Fitting a minibinder to a Bacteroidota Rieske domain protein

How does a small protein grip a surface where greasy and charged groups sit side by side? This site, on a Rieske domain-containing protein from Bacteroidota, mixes aromatic rings with acidic and basic side chains across strands and loops. A binder has to cover the rings without stranding a charge. All structures and binding outcomes here are computed, and none has been measured.

The target sequence is MGYKSTRYIFILLTLLLSATNCNREKQVPIPYVMVNYTVYLSNPSNAHLRVPGNYLVLPDEGNLGIILYRRTLGNPDDFIALDLTCSNEPLEQCKLAMDSTGFYLVCPCCRSEFSIWDGLVAKGPAKWPLREYATSIVGNTVRIYN

The starting binder, 88 residues long, is GVTGVKTKIKIKTTKKKKNGKTTVKVTIQIDTEIKVQRGGQTYTIKISRNFTLRYDDDRSKKVAKRLIKQALKISKQQVKAIIEILQA

Predicted complex (target, then binder):
Amino acid sequence: MGYKSTRYIFILLTLLLSATNCNREKQVPIPYVMVNYTVYLSNPSNAHLRVPGNYLVLPDEGNLGIILYRRTLGNPDDFIALDLTCSNEPLEQCKLAMDSTGFYLVCPCCRSEFSIWDGLVAKGPAKWPLREYATSIVGNTVRIYN
Amino acid sequence: GVTGVKTKIKIKTTKKKKNGKTTVKVTIQIDTEIKVQRGGQTYTIKISRNFTLRYDDDRSKKVAKRLIKQALKISKQQVKAIIEILQA
Repeated sequence: MGYKSTRYIFILLTLLLSATNCNREKQVPIPYVMVNYTVYLSNPSNAHLRVPGNYLVLPDEGNLGIILYRRTLGNPDDFIALDLTCSNEPLEQCKLAMDSTGFYLVCPCCRSEFSIWDGLVAKGPAKWPLREYATSIVGNTVRIYN
Repeated sequence: GVTGVKTKIKIKTTKKKKNGKTTVKVTIQIDTEIKVQRGGQTYTIKISRNFTLRYDDDRSKKVAKRLIKQALKISKQQVKAIIEILQA
């Protein structure tokens, strides 16, 4: 029975390999784009960003554009900056749009929904959050970077 | 200057079942009335905001609950900003 113990070891190893493979899904990342962009709140076209709930779309930044959204007043994390690339199938280059509620970014391709507040998935099929960019506030400027 | 601020909040929840799946829609209507006294006259400024949230499972419900809290916070801060403009 010694070599039959070896068969049980092979069966156990096969089961372990199968378990690890069965639960893994390949995540295709949203393409990386270097971002270092400054938004000037003193500019009249950006003055609405002084009021929470308003946003600015930067169509030429990031992979498919960046949405800059003012969440609160008076905190270092007042703004959130999210790439408008849907995380479900990023290589399809499906651009998210804000819906009429002002709280959900919706993918026109797969109908996934993402919270504007934190970029997290509100409704699938997407499983991964949006790409977020760092923000910093200095005086009347908001810097967006990675 | 500003002599009064009143806020009324109405929350409506509707449920729609389709193909065995229930979708809940929550509509939050926030009406703010700002009274401004100028030259012996009282003026009333009315601001209405409507927020719609939706969920159909536990994940989306958690997201919707968080967004409700933030909608109320955003609305309060928007009124504060308007009052500061009116008093400038």

The binder meets the target with its third strand, the loop that follows, and its helix. Each mutant carries one edit to the incumbent, the best design so far, and is compared with it. The starting binder is the first incumbent.

Is binding impaired by K17→T? No, it is predicted to be preserved. Position 17 lies in the binder's first strand, and neither lysine nor threonine makes lasting contact with the target, which probably explains the indifference. A tie leaves the incumbent in place.

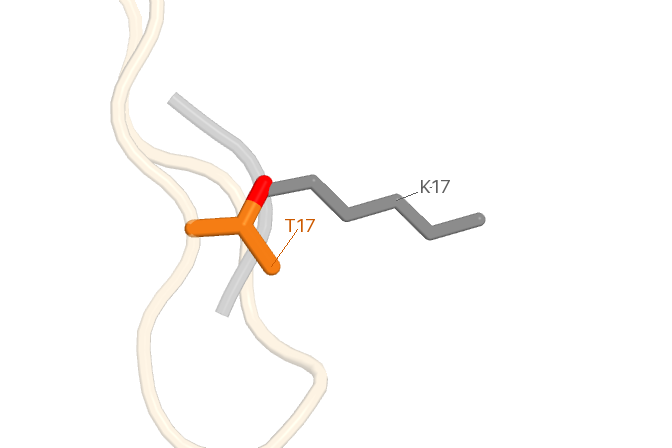
The K17→T edit has no target residue near enough to draw; in the close-ups, the old side chain is gray, the new one orange and target residues blue. Dashes in these pictures mark polar contacts in a single prediction; the text counts only contacts that most of the models share.

Is R54→D positive, negative or null for affinity? Negative, by prediction. From the third strand, the binder's R54 forms salt bridges with target D99 and E113, lies against target Y104 and makes a backbone hydrogen bond to it. The mutant cannot be placed with confidence, but an aspartate facing those acids would likely be repelled. Arginine stays.

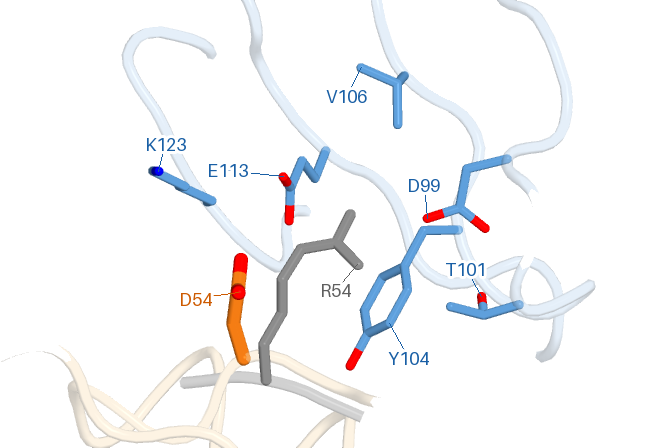
R54→D is laid onto the earlier design's pose, near target D99, Y104 and E113.

Suppose we order V63→I: should it bind better or worse than the incumbent? Worse; predicted binding drops. The binder's V63 sits in the helix, resting against target A122. Isoleucine adds only one carbon, yet its pose is uncertain, which hints at little spare room. The edit is dropped.

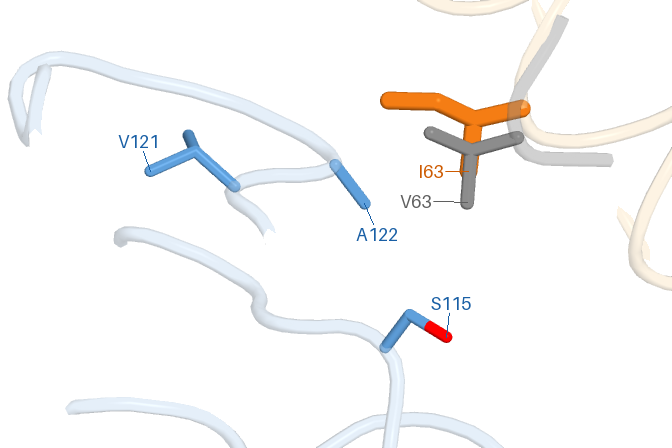
V63→I is shown with target S115, V121 and A122.

Where does D56→L land relative to the incumbent? Far below it in predicted binding. The binder's loop residue D56 pairs with target K123 in a salt bridge. No reliable pose emerges for leucine, which cannot pair with a charge and may be ill suited to a polar loop position. Aspartate stays.

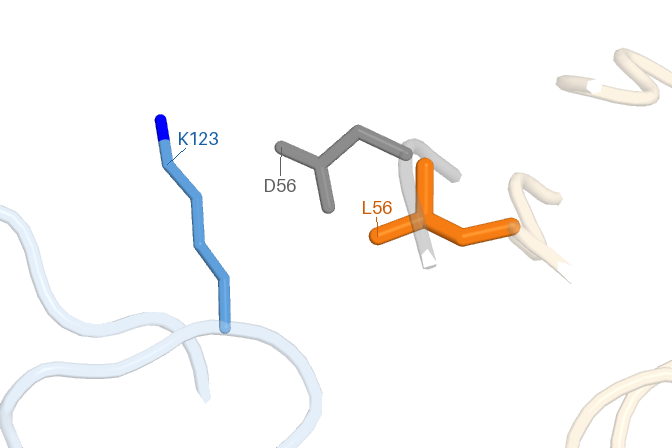
D56→L is shown with target K123.

Does S60→I impair binding? Yes, the prediction is a severe loss. The binder's S60, in the helix, only grazes target A122, and the mutant has no dependable pose. So faint a contact does not explain the loss, though a bulky, branched side chain might crowd the interface or disturb the helix. Serine stays.

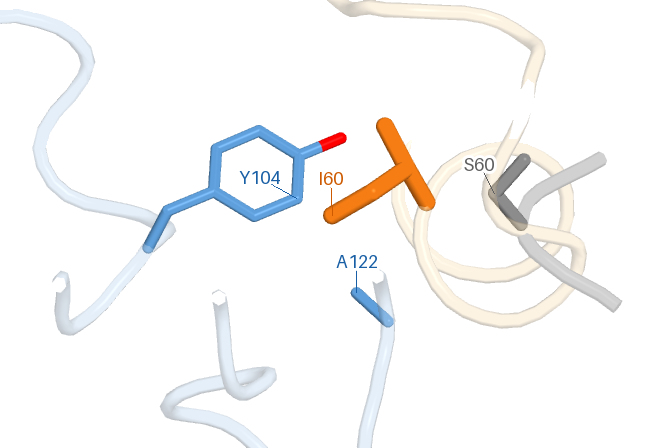
S60→I is laid onto the earlier design's pose, beside target Y104 and A122.

How does V63→S rate for affinity? Negative, most likely, and the edit is discarded. Its placement is uncertain, but a small polar serine would presumably give up valine's nonpolar contact with target A122. Shrinking this side chain serves no better than lengthening it.

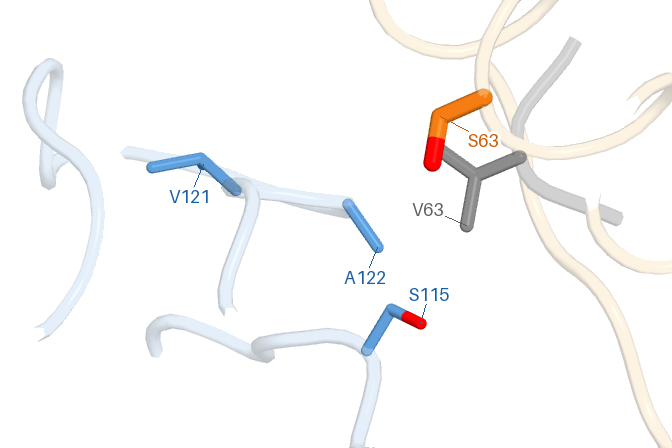
V63→S is shown with target S115, V121 and A122.

Would V63→F bind better or worse than the incumbent? Much worse, as modelled, and again the pose is unresolved. A phenyl ring is probably far too large for the space beside target A122. Together, the edits here suggest that the position needs both valine's size and its nonpolar character, and valine remains.

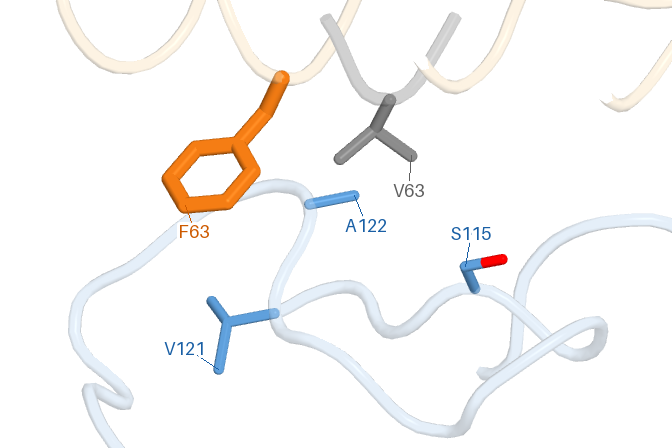
V63→F is shown with target S115, V121 and A122.

Where does R54→V fall against the incumbent? Far below it in computed binding, with no trustworthy pose. Short and uncharged, valine cannot replace the salt bridges to target D99 and E113, and it seems to offer little in exchange. The edit is not kept.

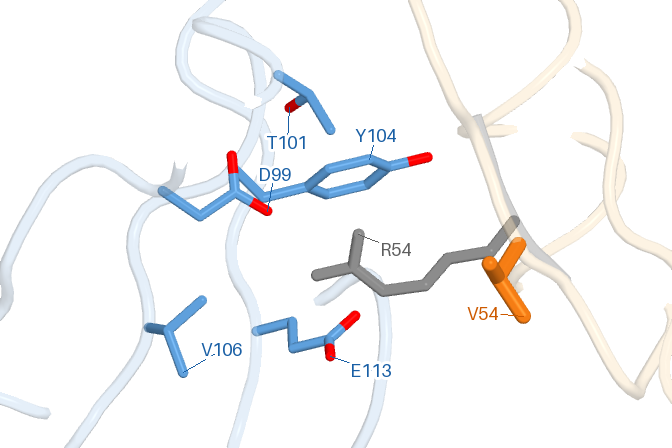
R54→V is laid onto the earlier design's pose, near target D99, Y104 and E113.

Is binding hurt by R54→K? Yes, it is predicted to weaken, although the positive charge remains. The mutant's contacts cannot be read with confidence. Arginine's broad, flat tip may span target D99 and E113 and lie against Y104 in a way that lysine's compact amine cannot. Arginine stays.

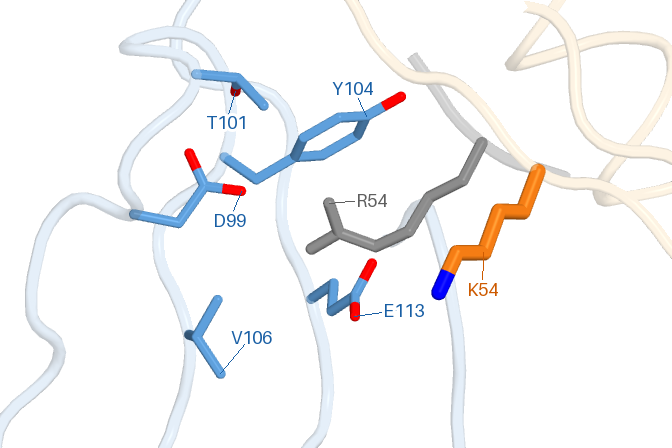
R54→K is shown with target D99, Y104 and E113.

Is Q77→Y positive, negative or null for affinity? Null, most likely. The binder's Q77, late in the helix, leans on target P52 and L73. Tyrosine keeps those contacts and reaches target T72, while the binder's K73 picks up target W117. The position appears roomy, but the added contact brings no predicted gain, so glutamine stays.

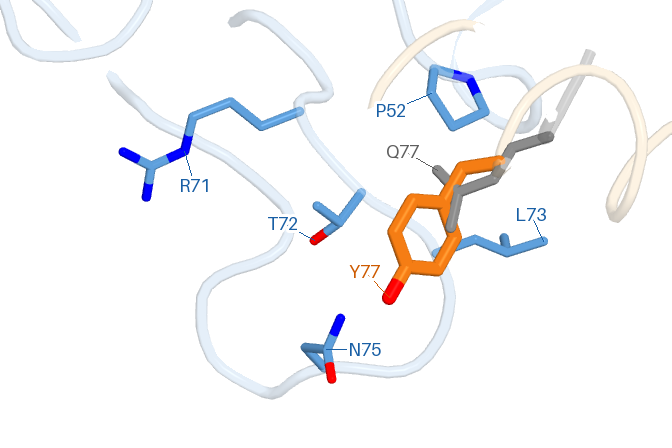
Q77→Y is shown with target P52, T72 and L73.

If we order D56→N, should we expect better or worse binding? Worse, by prediction, and its pose is in doubt. Asparagine has nearly the shape of aspartate but no charge to pair with target K123. It costs less than leucine did, suggesting that polarity helps here and, in this design, charge helps further. The incumbent stands.

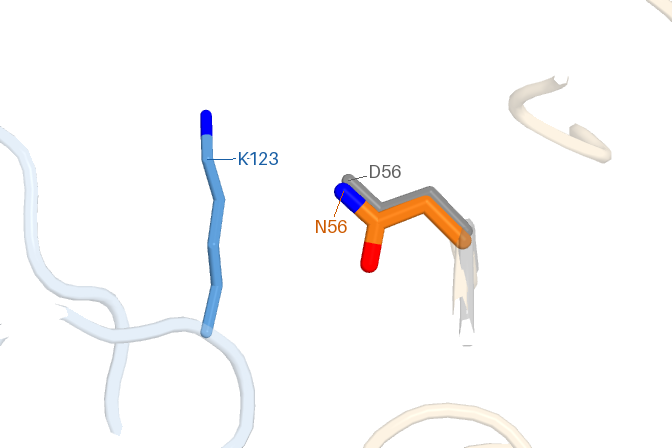
D56→N is shown with target K123.

Where does L67→F land? Below the incumbent in predicted binding. The binder's L67 projects from the helix onto target F103 and Y104. Another ring might seem a natural partner, but the mutant finds no convincing pose. Rigid phenylalanine may fit poorly where the smaller leucine nestles, and leucine is retained.

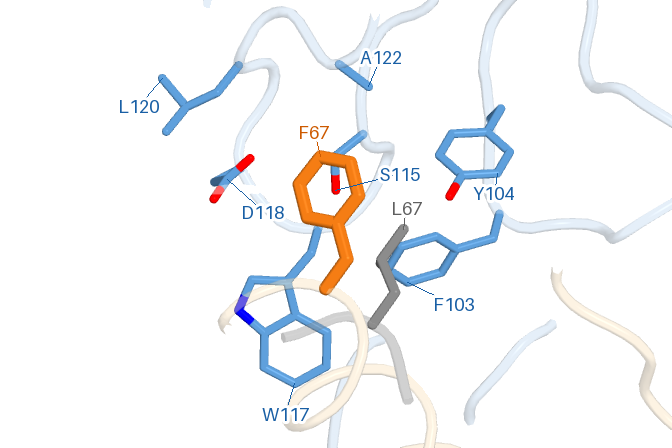
L67→F is shown with target F103, Y104 and W117.

Does Q78→F impair binding? No, predicted binding holds about level. The binder's Q78, in the helix, touches target V51 and hydrogen-bonds to the backbone of target P52. Phenylalanine keeps the V51 contact but loses the bond, and the binder's K21 now comes near the like-charged target K123. Nonpolar contact may offset these costs. With nothing gained, glutamine stays.

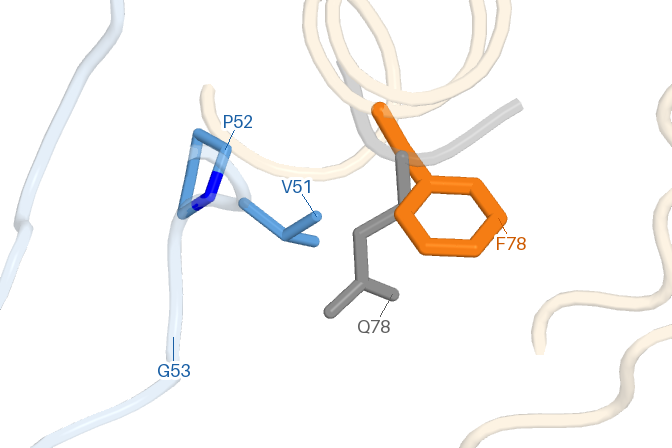
Q78→F is shown with target V51, P52 and G53.

How does R54→N rate for affinity? Negative, according to the prediction, and without a firm pose. Asparagine can hydrogen-bond, but it probably has neither the reach to engage target D99 and E113 nor the bulk to make up for them elsewhere. It is discarded.

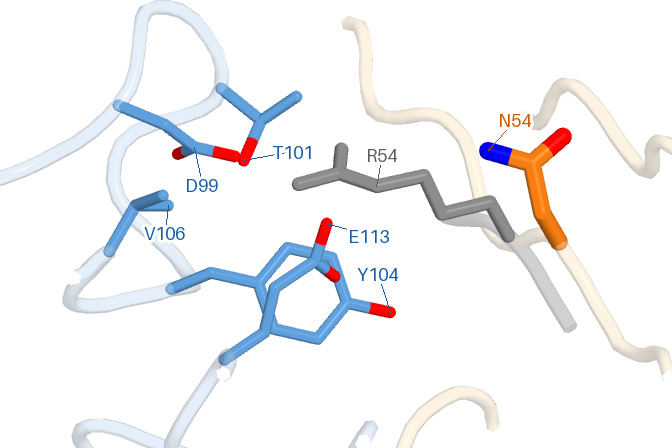
R54→N is shown with target D99, Y104 and E113.

Would R54→W bind better or worse than the incumbent? Neither; it is predicted to be about the same. Tryptophan gives up arginine's contacts and merely brushes target A122. The binder's T52 leaves target T101, and its L53 leaves target F103 and Y104. Meanwhile, on the helix, its K73 gains target W117 and its I74 gains target R71.

The binder seems to settle differently, trading strand contacts for helix contacts. Arginine stays, but its salt bridges are evidently not the only way to reach this level of predicted binding.

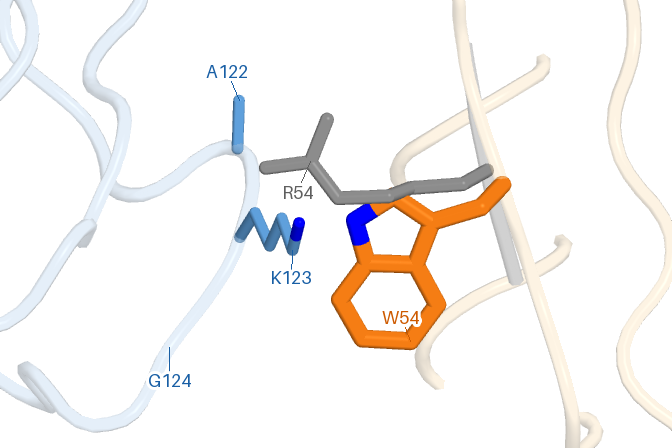
R54→W is shown near target A122, K123 and G124, with the old binder laid onto the new pose.

Where does F51→M stand against the incumbent? Far below it in modelled binding. The binder's F51, in the third strand, rests on target F103. Methionine is also nonpolar, but it yields no secure pose, suggesting that the flat, rigid ring matters, whether for meeting F103 or for bracing the binder itself. Phenylalanine stays.

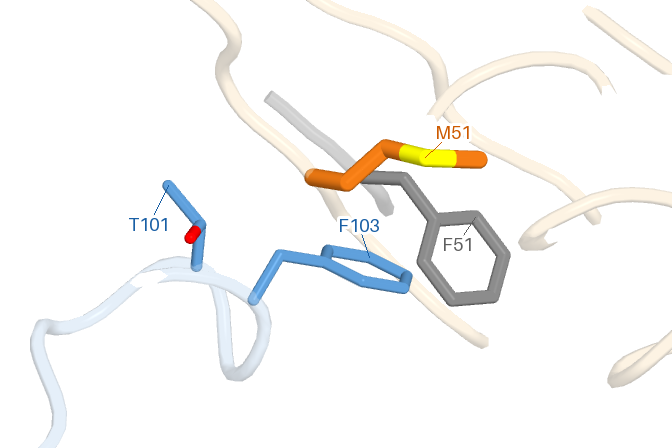
F51→M is shown with target T101 and F103.

Is binding impaired by F51→Q? Yes, heavily, as predicted, and the mutant's position is uncertain. Glutamine removes the ring and would put a polar amide by target F103. That both flexible replacements fare so poorly strengthens the case for an aromatic side chain, which is kept.

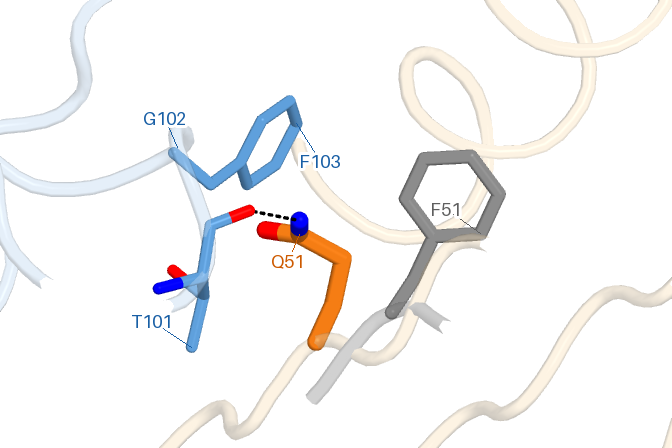
F51→Q is shown with target T101, G102 and F103.

Is I74→M positive, negative or null for affinity? Strongly positive, by prediction. The binder's I74, in the helix, contacts target P52, F103 and W117. Methionine keeps P52 and F103, releases W117 and reaches target G53. The binder's A81 also gains target L73, while its K73 loses target T72.

A slender, unbranched side chain may slip further into this nonpolar patch and let the end of the helix settle closer. Methionine also generally suits a helix better than isoleucine. This mutant becomes the incumbent.

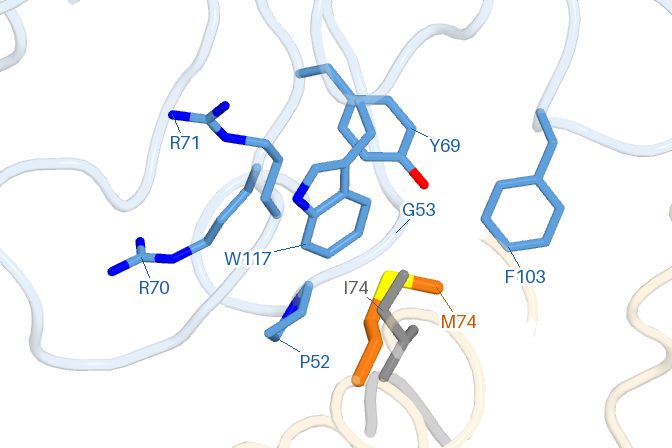
I74→M is shown with target P52, G53, F103 and W117.

Should Q70→H, added to this incumbent, bind better or worse? Better; predicted binding improves. The binder's Q70, in the helix, touches only target W117. Histidine keeps that contact, adds target Y69, R71 and F103, and hydrogen-bonds to Y69 and to the backbone of R71. Its ring probably suits this spot because it can lie among aromatic groups while satisfying polar partners.

Elsewhere, the binder's R66 gains target W117 and its K73 regains target T72. Its L53 loses target Y104, its M74 loses target G53, and its D56 loses the salt bridge to target K123, so that bridge appears dispensable in this setting. The edit is kept.

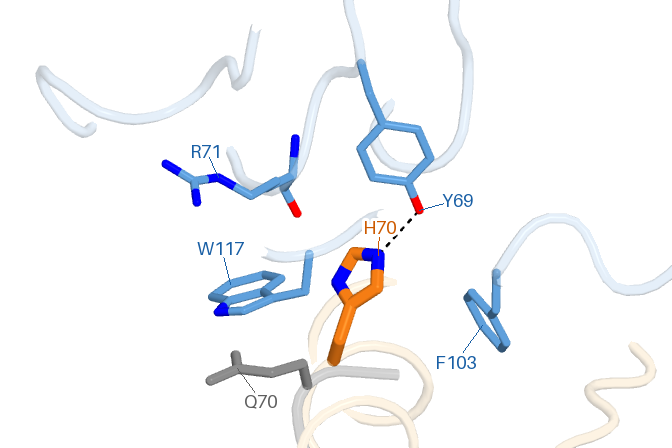
Q70→H is shown with target Y69, R71, F103 and W117.

The best design overall carries Q70→H/I74→M. It is predicted to bind far better than the starting binder, and its interface is modelled with confidence.

Its sequence is GVTGVKTKIKIKTTKKKKNGKTTVKVTIQIDTEIKVQRGGQTYTIKISRNFTLRYDDDRSKKVAKRLIKHALKMSKQQVKAIIEILQA

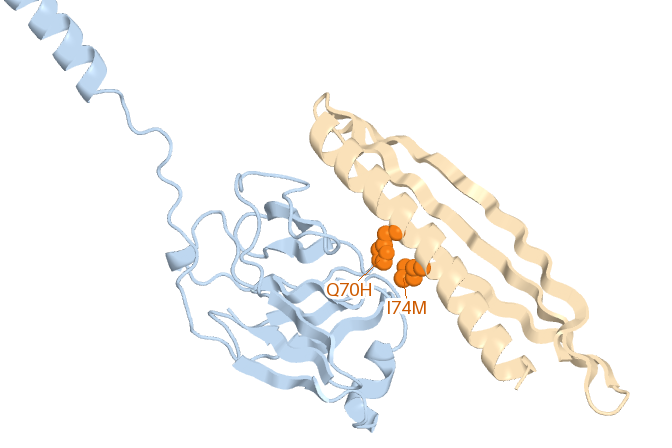
The final complex is shown with the target pale blue, the binder pale orange and the side chains changed by Q70→H/I74→M as orange spheres.

What does this target want from a binder? The predictions favor close-fitting cover of target F103 and its neighbours: an aromatic ring at binder position 51, leucine at 67 and flexible methionine at 74. At binder position 70 they favor histidine, which combines ring contacts with hydrogen bonds to target Y69 and R71. At 54 they favor arginine facing target D99 and E113; tryptophan matches it only with a rearranged interface, and the shorter residues tried, lysine included, fall behind.

Near target A122, the predictions favor compact side chains, with serine at binder position 60 and valine at 63. Aspartate is the preferred residue at 56 among those tried, although its salt bridge is absent from the final design. Binder positions 17, 77 and 78 tolerate the edits tested without benefit. The changes to avoid are added bulk at 60, 63 or 67, a small polar residue at 63, a greasy one at 56, and loss of the ring at 51.